# Supplementary note: sequence changes in a nanobody against a Mycoplasma CptIN family toxin

The target is the CptIN family toxin of a type III toxin-antitoxin system from *Mycoplasma anserisalpingitidis*; the sequence shown may be one domain of it. The binder is a nanobody of 123 residues. Both chains are numbered sequentially as shown.

Target sequence: MKVKEGYCYHIKDEFFIKFDSQNLLINKEDNGYRPHFYAIRDFENNEILWMIPISSRIKKYKKIMNDKFSKFNRCNTIVIGEFAHRQRAFLIQNAFPIKETYIDHIHVI

Starting nanobody: QVQLVESGGGLVQAGGSLRLSCAASGSNFRILNSGWYRQAPGKERELVAAIFIGGSTEYADSVKGRFTISRDNAKNTVYLQMNSLKPEDTAVYYCNFQVLIIRSGRLVGDEYWGKGTPVTVSS

Predicted starting complex, target first:
């Protein structure tokens, strides 16, 4: 499977079991598996993909963004974007590096 | 580090058109969102148009139907096509990029602003 930056993927459960000590967001949200955005391939180690977990809980994360705006006049840890005509929260604060071998399949809605 | 190059401003008569562009260059970054803001003398900076990672756009009510934001991802460039210009569009226009960048072994968000491009619309 060829993975491309700027697409969303589902990650194998074995990654989250093996790397549990990294305080990762769980691989599920509500009744489904959490999609992850492939943001960028690491420049120094091309085996590493930087993944951002995605959430559909827009109200929750807009509240967090508003709190950060009131404290810091900006929010650089959460960005709201659109994927498949629906708003999604891109949780930069929870980004993590992963090897391509743990990518399961492309996220389709 | 990310560097911005802006172009396209100037003096134009009411009813005319201008096209602003803003290119980002650098290494180890990816643009998430881009936008154009403007600031007229004595006023606060206001959003004019934004284009988000998934391609959706947002416009200030005062420019809807007259201005169009677009981007060229291969060139890391955002454009603002400004048609049917009015004297009240006179301002300094600023491009803005929200990016992801790798720093010290971590993925972080950051924000970059252009220096500003003056636009004057004469009556």
């Amino acid at each position: 499977m060829k993975v491309k930056e700027g697409y969303c993927y589902h990650i194998k459960d074995e990654f989250f079991i093996k790397f549990d000590s990294q305080n990762l967001l769980i691989n599920k949200e509500d009744n489904g598996y959490r999609p992850h955005f492939y943001a960028i391939r690491d420049f120094e180690n091309n085996e590493i993909l930087w993944m951002i977990p995605i959430s559909s809980r827009i109200k929750k994360y807009k509240k967090i963004m508003n709190d950060k705006f009131s404290k810091f006049n900006r929010c650089n840890t959460i960005v709201i974007g659109e994927f498949a005509h629906r708003q999604r929260a891109f949780l930069i604060q929870n980004a993590f590096p992963i090897k391509e071998t743990y990518i399961d399949h492309i996220h389709v809605i | 580090q990310v560097q911005l190059v802006e172009s396209g401003g100037g003096l134009v008569q009411a009813g005319g058109s201008l096209r602003l562009s803003c290119a980002a260059s650098g290494s180890n970054f990816r643009i998430l969102n881009s936008g154009w803001y403007r600031q007229a003398p004595g006023k606060e900076r206001e959003l004019v148009a934004a284009i988000f990672i998934g391609g959706s756009t947002e416009y200030a009510d005062s420019v809807k139907g007259r201005f169009t934001i677009s981007r060229d991802n291969a060139k890391n460039t955002v454009y603002l096509q400004m048609n049917s210009l009015k004297p009240e569009d006179t301002a300094v226009y600023y491009c803005n990029f929200q990016v992801l960048i790798i720093r010290s072994g971590r993925l972080v968000g950051d924000e970059y602003w252009g220096k500003g491009t003056p636009v004057t619309v004469s009556s």

## The site and the template

The target site combines strand residues (Gly6, Tyr7, Phe37, Ala39, Ile40, Trp50, Ile52, Val79, Ile80, Glu82, Phe83, Phe90) with loop residues (Glu5, Asp42, Phe43, Asn76, His85, Ile92, Ala95, Ile109). It is largely hydrophobic and aromatic, with acidic residues at its edges. The nanobody can reach it through three loops, CDR1 to CDR3.

Structures and binding effects here are all computed; none is measured. Each design alters the template, the best design so far. The starting nanobody is the first template, and the model cannot place it reliably on the target.

## Arg30 to Asp and Leu32 to Pro

This design changes two CDR1 residues and is predicted to destabilize the complex, so the template stays. Neither version has a dependable placement, so contacts cannot explain the result. Asp reverses the charge of Arg30, and Pro is stiffer than Leu; either could plausibly disturb the loop.

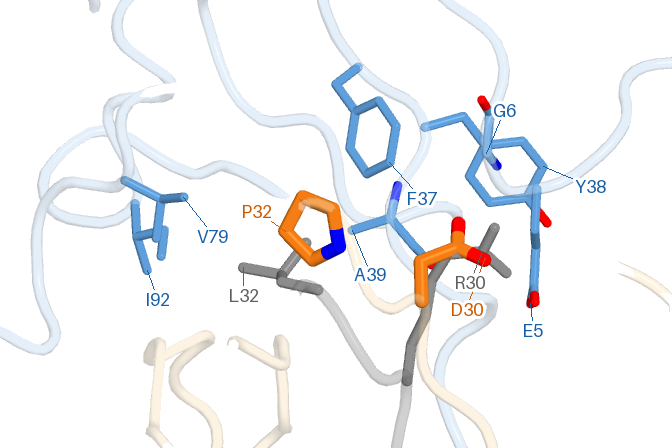
Arg30 to Asp and Leu32 to Pro near target Glu5, Phe37, Ala39, Val79 and Ile92, with the old side chains gray, the new ones orange and the target blue. Dashes in these pictures mark polar contacts in a single prediction; the text counts only contacts that most of the models share.

## Asn33 to Leu and Gln98 to Asn

One change is in CDR1, the other in CDR3. Together they are predicted to stabilize the complex greatly, and both enter the template. The binder now has a usable modelled position, yet neither Leu33 nor Asn98 holds a steady target contact. The contacts therefore do not show how the gain arises or which change brings it.

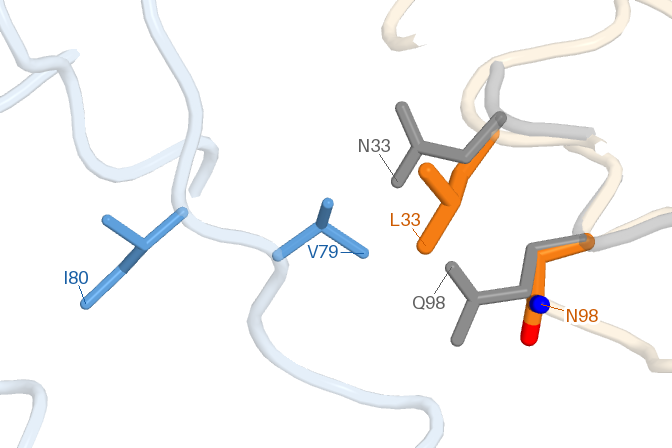
Asn33 to Leu and Gln98 to Asn, with target Val79 and Ile80.

## Phe29 to Tyr and Ile102 to Tyr

With these changes in CDR1 and CDR3, the modelled interaction gets much weaker, and the template is kept. In the template, Phe29 grazes target Ile40, while Ile102 sits against Ile40, Asp42 and Trp50. The new design has no reliable placement. Tyr is bulkier and more polar than Ile, which may suit this greasy contact poorly.

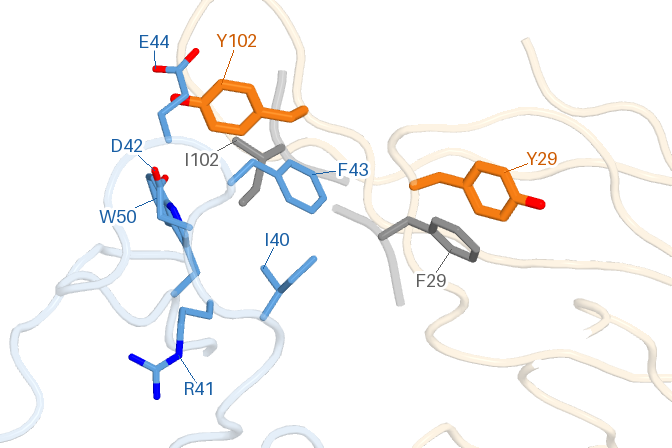
Phe29 to Tyr and Ile102 to Tyr, with target Ile40, Asp42, Phe43 and Trp50.

## Phe52 to Leu and Leu100 to Phe

This pair, in CDR2 and CDR3, is predicted to be very harmful; the template does not change. Phe52 touches target Val79, Gly81, Glu82 and Phe90, but Leu52 keeps only Phe90. Phe100 retains Leu100's contacts with Ile52 and Ile92 and adds Phe37 and Ala39. More contact at position 100 evidently does not rescue the design, perhaps because the larger ring fits less easily.

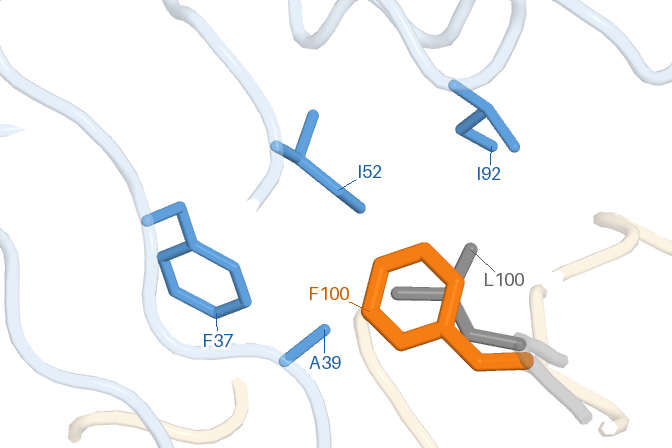
Leu100 to Phe, with target Phe37, Ala39, Ile52 and Ile92.

## Asn28 to Val and Gly105 to Lys

The design is predicted to be harmful, leaving the template as it was. In CDR1, Asn28 lies against target Phe43, and Val28 loses that steady contact. In CDR3, residue 105 only brushes Trp50 before and after. The lost Phe43 contact may contribute, but the two changes are not separated.

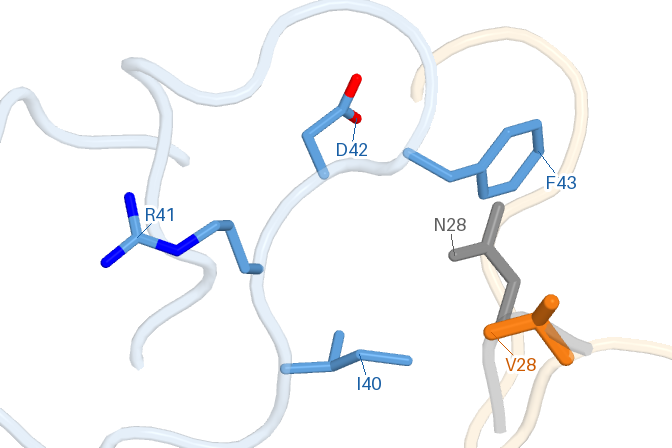
Asn28 to Val, with target Ile40, Asp42 and Phe43.

## Phe52 to Leu and Glu58 to Asn

Both changes are in CDR2. They are predicted to stabilize the complex, and both join the template. Leu52 now rests on target Phe83 and Phe90. Glu58 has no steady contact, whereas Asn58 hydrogen-bonds to Glu82 and lies against it. Replacing an acidic side chain with a neutral one plausibly removes repulsion from Glu82. Arg30 also shifts, leaving Glu5 and the Ala39 backbone for Ile40 and Phe43.

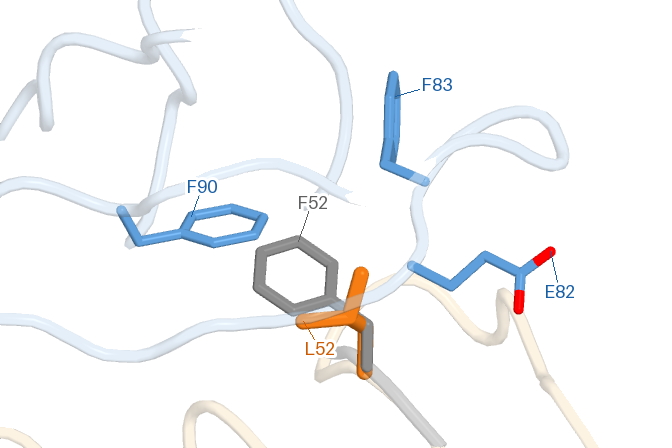
Phe52 to Leu, with target Glu82, Phe83 and Phe90 and the old binder laid onto the new pose.

## Phe29 to Leu and Leu107 to Ala

This design is predicted to destabilize the complex severely, so neither change is kept. In CDR3, Leu107 fills space against target Trp50, Ile52 and Ala95; the smaller Ala107 reaches only Trp50. In CDR1, residue 29 moves from grazing Phe43 to grazing Ile40. The whole pose shifts, and Leu32 loses Phe37. Lost hydrophobic bulk at 107 is a likely contributor.

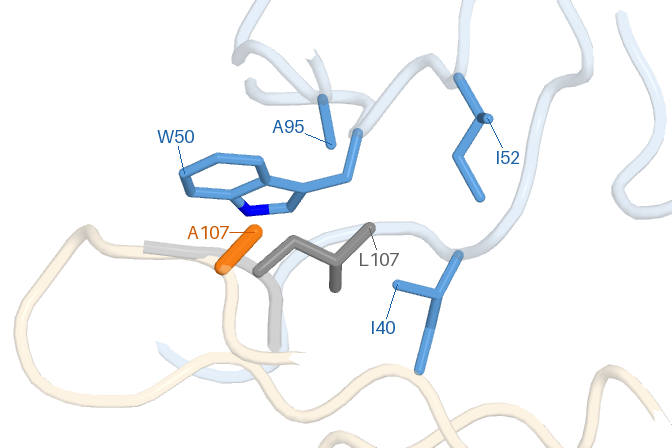
Leu107 to Ala, with target Ile40, Trp50, Ile52 and Ala95.

## Arg30 to Met and Arg106 to Ile

Removing these two positive charges, one in CDR1 and one in CDR3, is predicted to be harmful, and the template stands. Met30 touches target Glu5, Phe37, Ala39 and Ile40, a wider set than Arg30's Ile40 and Phe43. Residue 106 brushes Trp50 either way. Extra contact does not help here; losing positive charge near an acidic edge may count against the design.

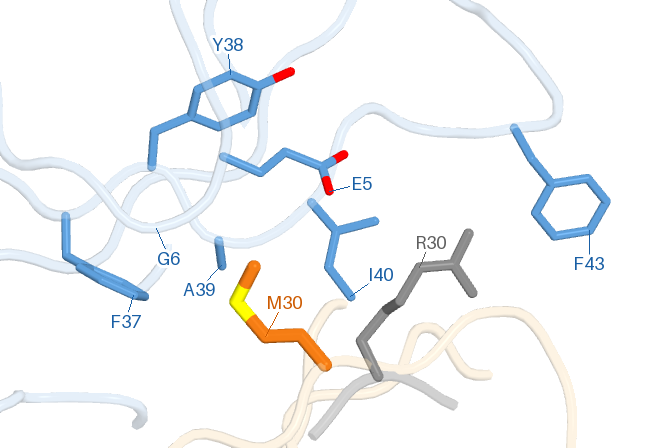
Arg30 to Met, with target Glu5, Phe37, Ala39, Ile40 and Phe43.

## Leu52 to Lys and Gly54 to Asp

These CDR2 changes make the modelled interaction much weaker; the template remains. Leu52 rests on target Phe83 and Phe90, and Gly54 lightly meets Gly6. Once both positions carry charge, the model finds no trustworthy placement. A charged Lys is probably a poor partner for two Phe rings, though Asp54 may share the blame.

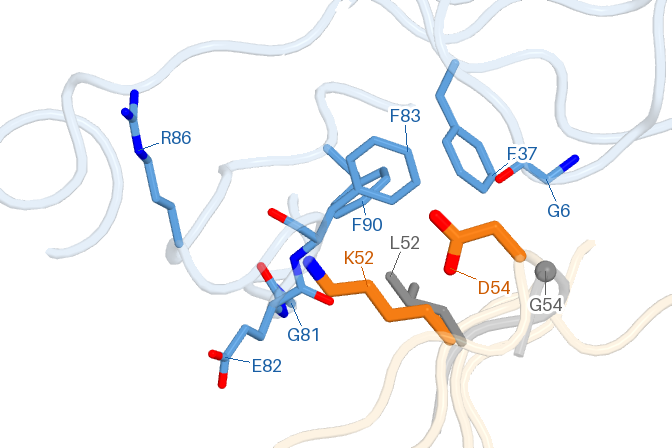
Leu52 to Lys and Gly54 to Asp, with target Gly6, Phe37, Phe83 and Phe90 and the variant laid onto the earlier design's pose.

## Asn28 to Ser and Asp110 to Tyr

The pair, in CDR1 and CDR3, is predicted to be harmless but no improvement, so the template is retained. Ser28 grazes target Phe43 just as Asn28 does. Tyr110 gives up Asp110's salt bridge with Arg74, and the hydrogen bond from the Gly109 backbone to Asn76 also disappears. These polar links seem to matter little to the prediction.

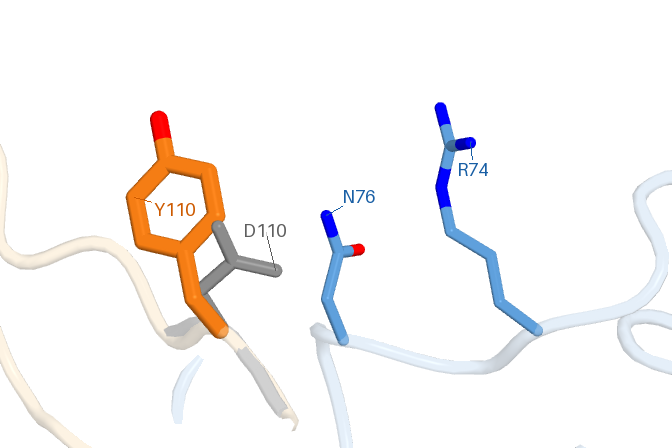
Asp110 to Tyr, with target Arg74 and Asn76.

## Asn28 to Asp and Arg106 to Ile

Here the changes, in CDR1 and CDR3, are predicted to destabilize the complex, and the template carries on. Asp28 sits more firmly against target Phe43 than Asn28 does, while residue 106 still only brushes Trp50. The contacts do not explain the loss. Both changes make the binder less positive, which may be unfavorable beside acidic target residues.

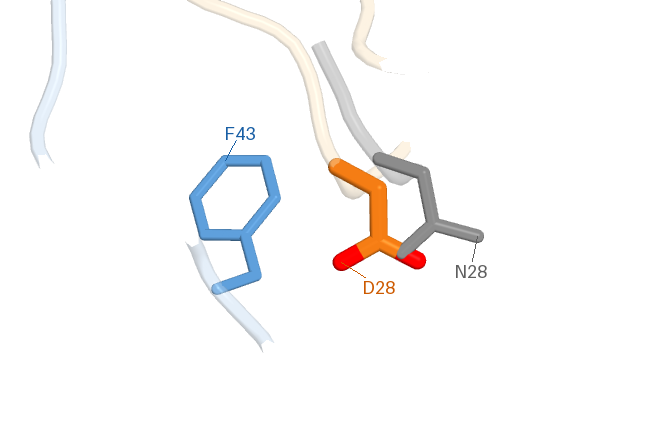
Asn28 to Asp, with target Phe43.

## Arg30 to Lys and Leu100 to Phe

This CDR1 and CDR3 pair is predicted to be very harmful; the template is untouched. Lys30 keeps the positive charge, forms a salt bridge with target Glu5 and still meets Ile40, but loses Phe43. Phe100 exchanges Leu100's contacts with Ile52 and Ile92 for Ala39 and Ile40. The larger ring may not fit where Leu sat, though Lys30 could also contribute.

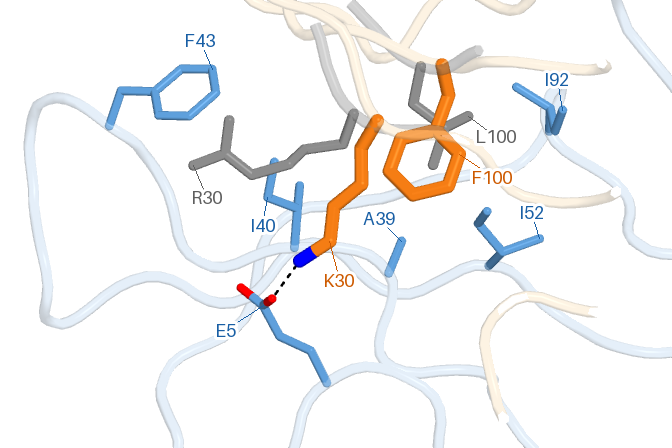
Arg30 to Lys and Leu100 to Phe, with target Glu5, Ala39, Ile40, Phe43, Ile52 and Ile92.

## Asn28 to Leu and Ser56 to Val

Two polar residues, in CDR1 and CDR2, become hydrophobic, and the complex is predicted to be strongly destabilized. The template stays. Leu28 presses more firmly on target Phe43, and Val56 settles on Phe83, where Ser56 only skims Glu82, Phe83 and Ala84. The added contact does not explain the loss; missing polarity near Glu82 is one possible reason.

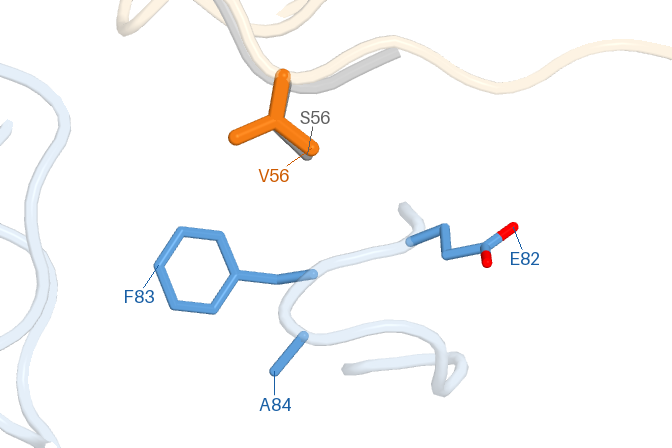
Ser56 to Val, with target Glu82, Phe83 and Ala84.

## Arg30 to Ile and Thr57 to Tyr

With these CDR1 and CDR2 changes, the modelled interaction is far weaker, and the template holds. Ile30 keeps target Ile40 but loses Phe43, along with the positive charge. Thr57 grazes Glu82, whereas the much larger Tyr57 has no steady contact. The shorter, uncharged Ile30 may be a poor substitute, but Tyr57 could be equally responsible.

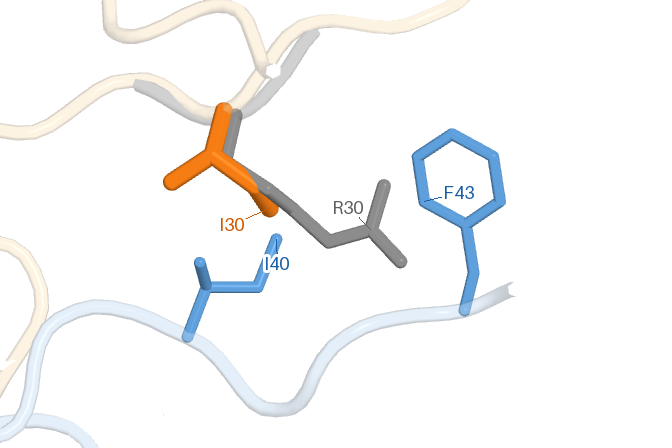
Arg30 to Ile, with target Ile40 and Phe43.

## Ile53 to Gly and Thr57 to Ala

Both CDR2 changes shrink a side chain. The design is predicted to be helpful, and both changes enter the template. Ile53 gives up its contact with target Phe37, and Gly53 merely grazes Gly6; Ala57 grazes Phe83 instead of Glu82. Elsewhere, Asn28 gains Phe43, Arg30 gains Glu5 and Leu33 gains Phe83, while Ile102 loses Phe43. Less bulk may let these neighbors settle better.

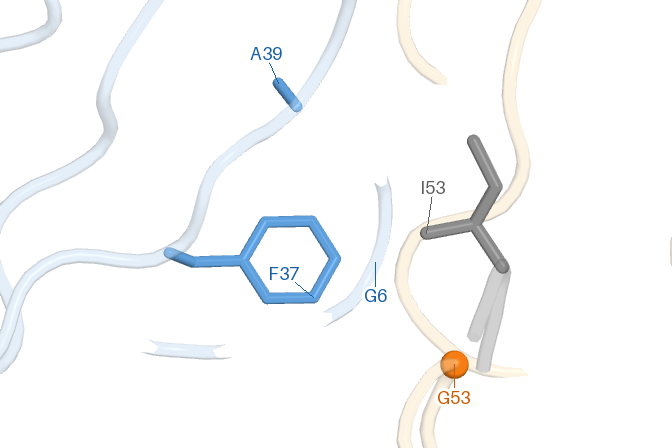
Ile53 to Gly, with target Gly6, Phe37 and Ala39.

## Leu32 to Phe and Gly109 to Asn

The design, altered in CDR1 and CDR3, is predicted to be harmful, so the template is unchanged. Phe32 keeps all of Leu32's partners: target Phe37, Val79, Phe90 and Ile92. Asn109 gains hydrogen bonds with Asn76 through both its backbone and its side chain. Meanwhile Leu33 loses Phe83, Asn98 loses Val79 and Leu100 loses Ile52. The added bulk may disturb these neighbors, outweighing the new bonds.

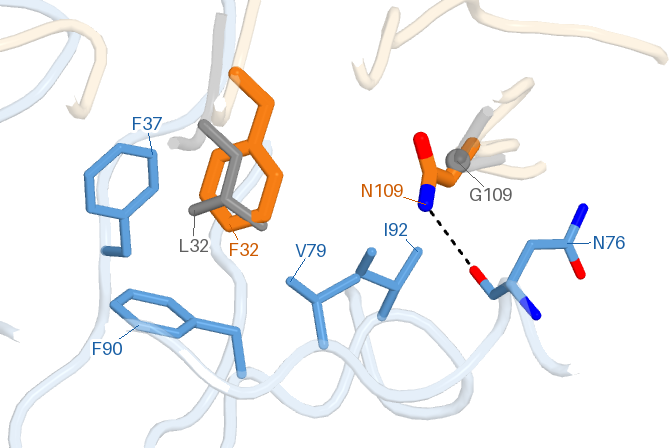
Leu32 to Phe and Gly109 to Asn, with target Phe37, Asn76, Val79, Phe90 and Ile92.

## Leu32 to Phe and Gly109 to Phe

Placing Phe at both positions is predicted to destabilize the complex drastically, and the template persists. The model no longer places the binder reliably, so the contacts of Leu32 and Gly109's light touch on target Asn76 and Ile92 are no longer assured. Two added rings may simply be too large, but their effects are not isolated.

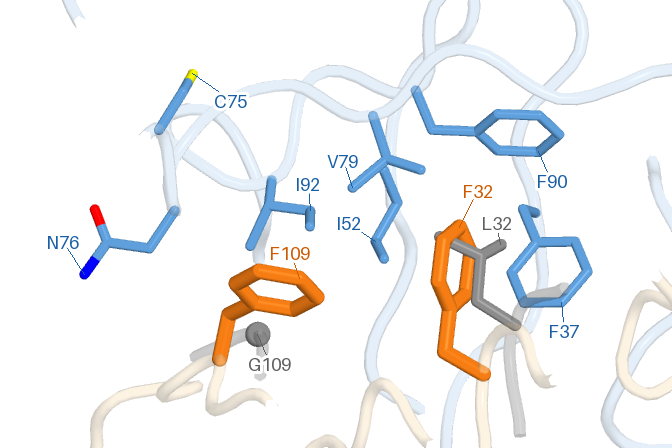
Leu32 to Phe and Gly109 to Phe, with target Phe37, Ile52, Asn76, Val79, Phe90 and Ile92.

## Leu52 to Arg and Gly109 to Ile

These CDR2 and CDR3 changes are predicted to be very harmful, and the template is kept. Leu52 lies among target Phe37, Phe83, Phe90 and Ile109, a hydrophobic setting poorly suited to a charged Arg. The new design has no dependable placement. Bulk at binder position 109 may add to the problem.

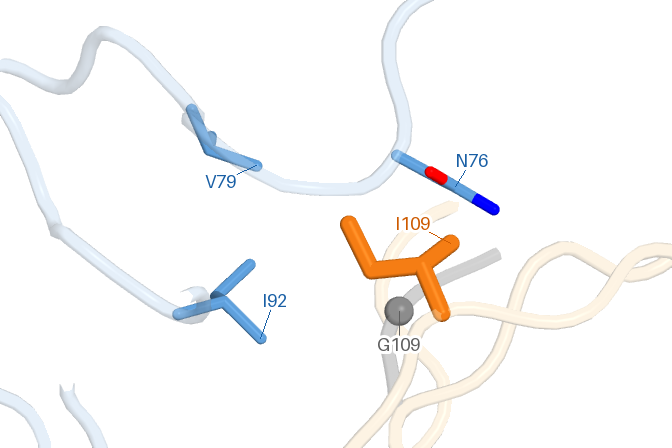
Gly109 to Ile, with target Asn76, Val79 and Ile92.

## The best design

The best design overall is the template formed by Ile53 to Gly and Thr57 to Ala, which also carries Asn33 to Leu, Gln98 to Asn, Phe52 to Leu and Glu58 to Asn. It is predicted to be far more stable in complex than the starting nanobody, and its modelled interface is confident.

Final nanobody: QVQLVESGGGLVQAGGSLRLSCAASGSNFRILLSGWYRQAPGKERELVAAILGGGSANYADSVKGRFTISRDNAKNTVYLQMNSLKPEDTAVYYCNFNVLIIRSGRLVGDEYWGKGTPVTVSS

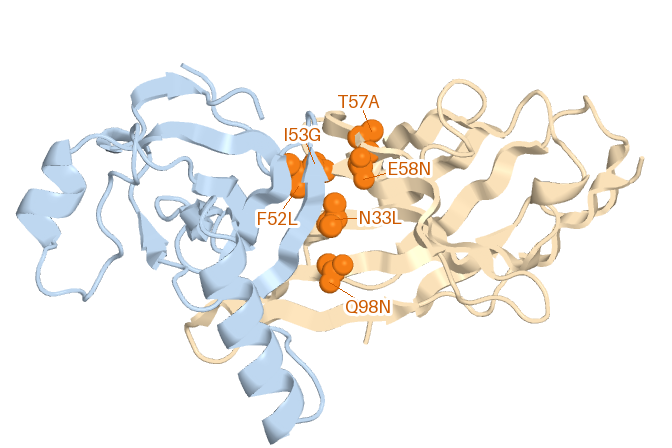
The whole final complex, with the target pale blue, the binder pale orange and the side chains that differ from the start as orange spheres.

## What this target wants from a binder

The predictions favor a hydrophobic core of Leu32, Leu52, Leu100, Ile102 and Leu107, set against the target's Phe, Ile, Val and Trp residues. Medium-sized aliphatic side chains seem to suit it. Phe at 32 or 100, Tyr at 102 and Ala at 107 appear only in weaker designs, though always with a second change. Charge at 52 coincides with loss of a reliable pose both times.

Around that core, Arg30 reaches Glu5, Ile40 and Phe43; none of its four replacements appears in an improved design, and even Lys, which keeps the charge, does not. Asn58 suits Glu82 better than Glu appears to. Ser56 and Gly54 hydrogen-bond to the backbones of target Ile109 and Gly6, so keeping Ser and a small, uncharged Gly is the safer choice. Position 28 tolerates Ser, while Val, Asp and Leu occur in weaker designs.

Small residues at 53 and 57 accompany a gain, and Gly109 is best left alone. Above all, more contact is not always better: several designs gain contacts yet are predicted to bind less well.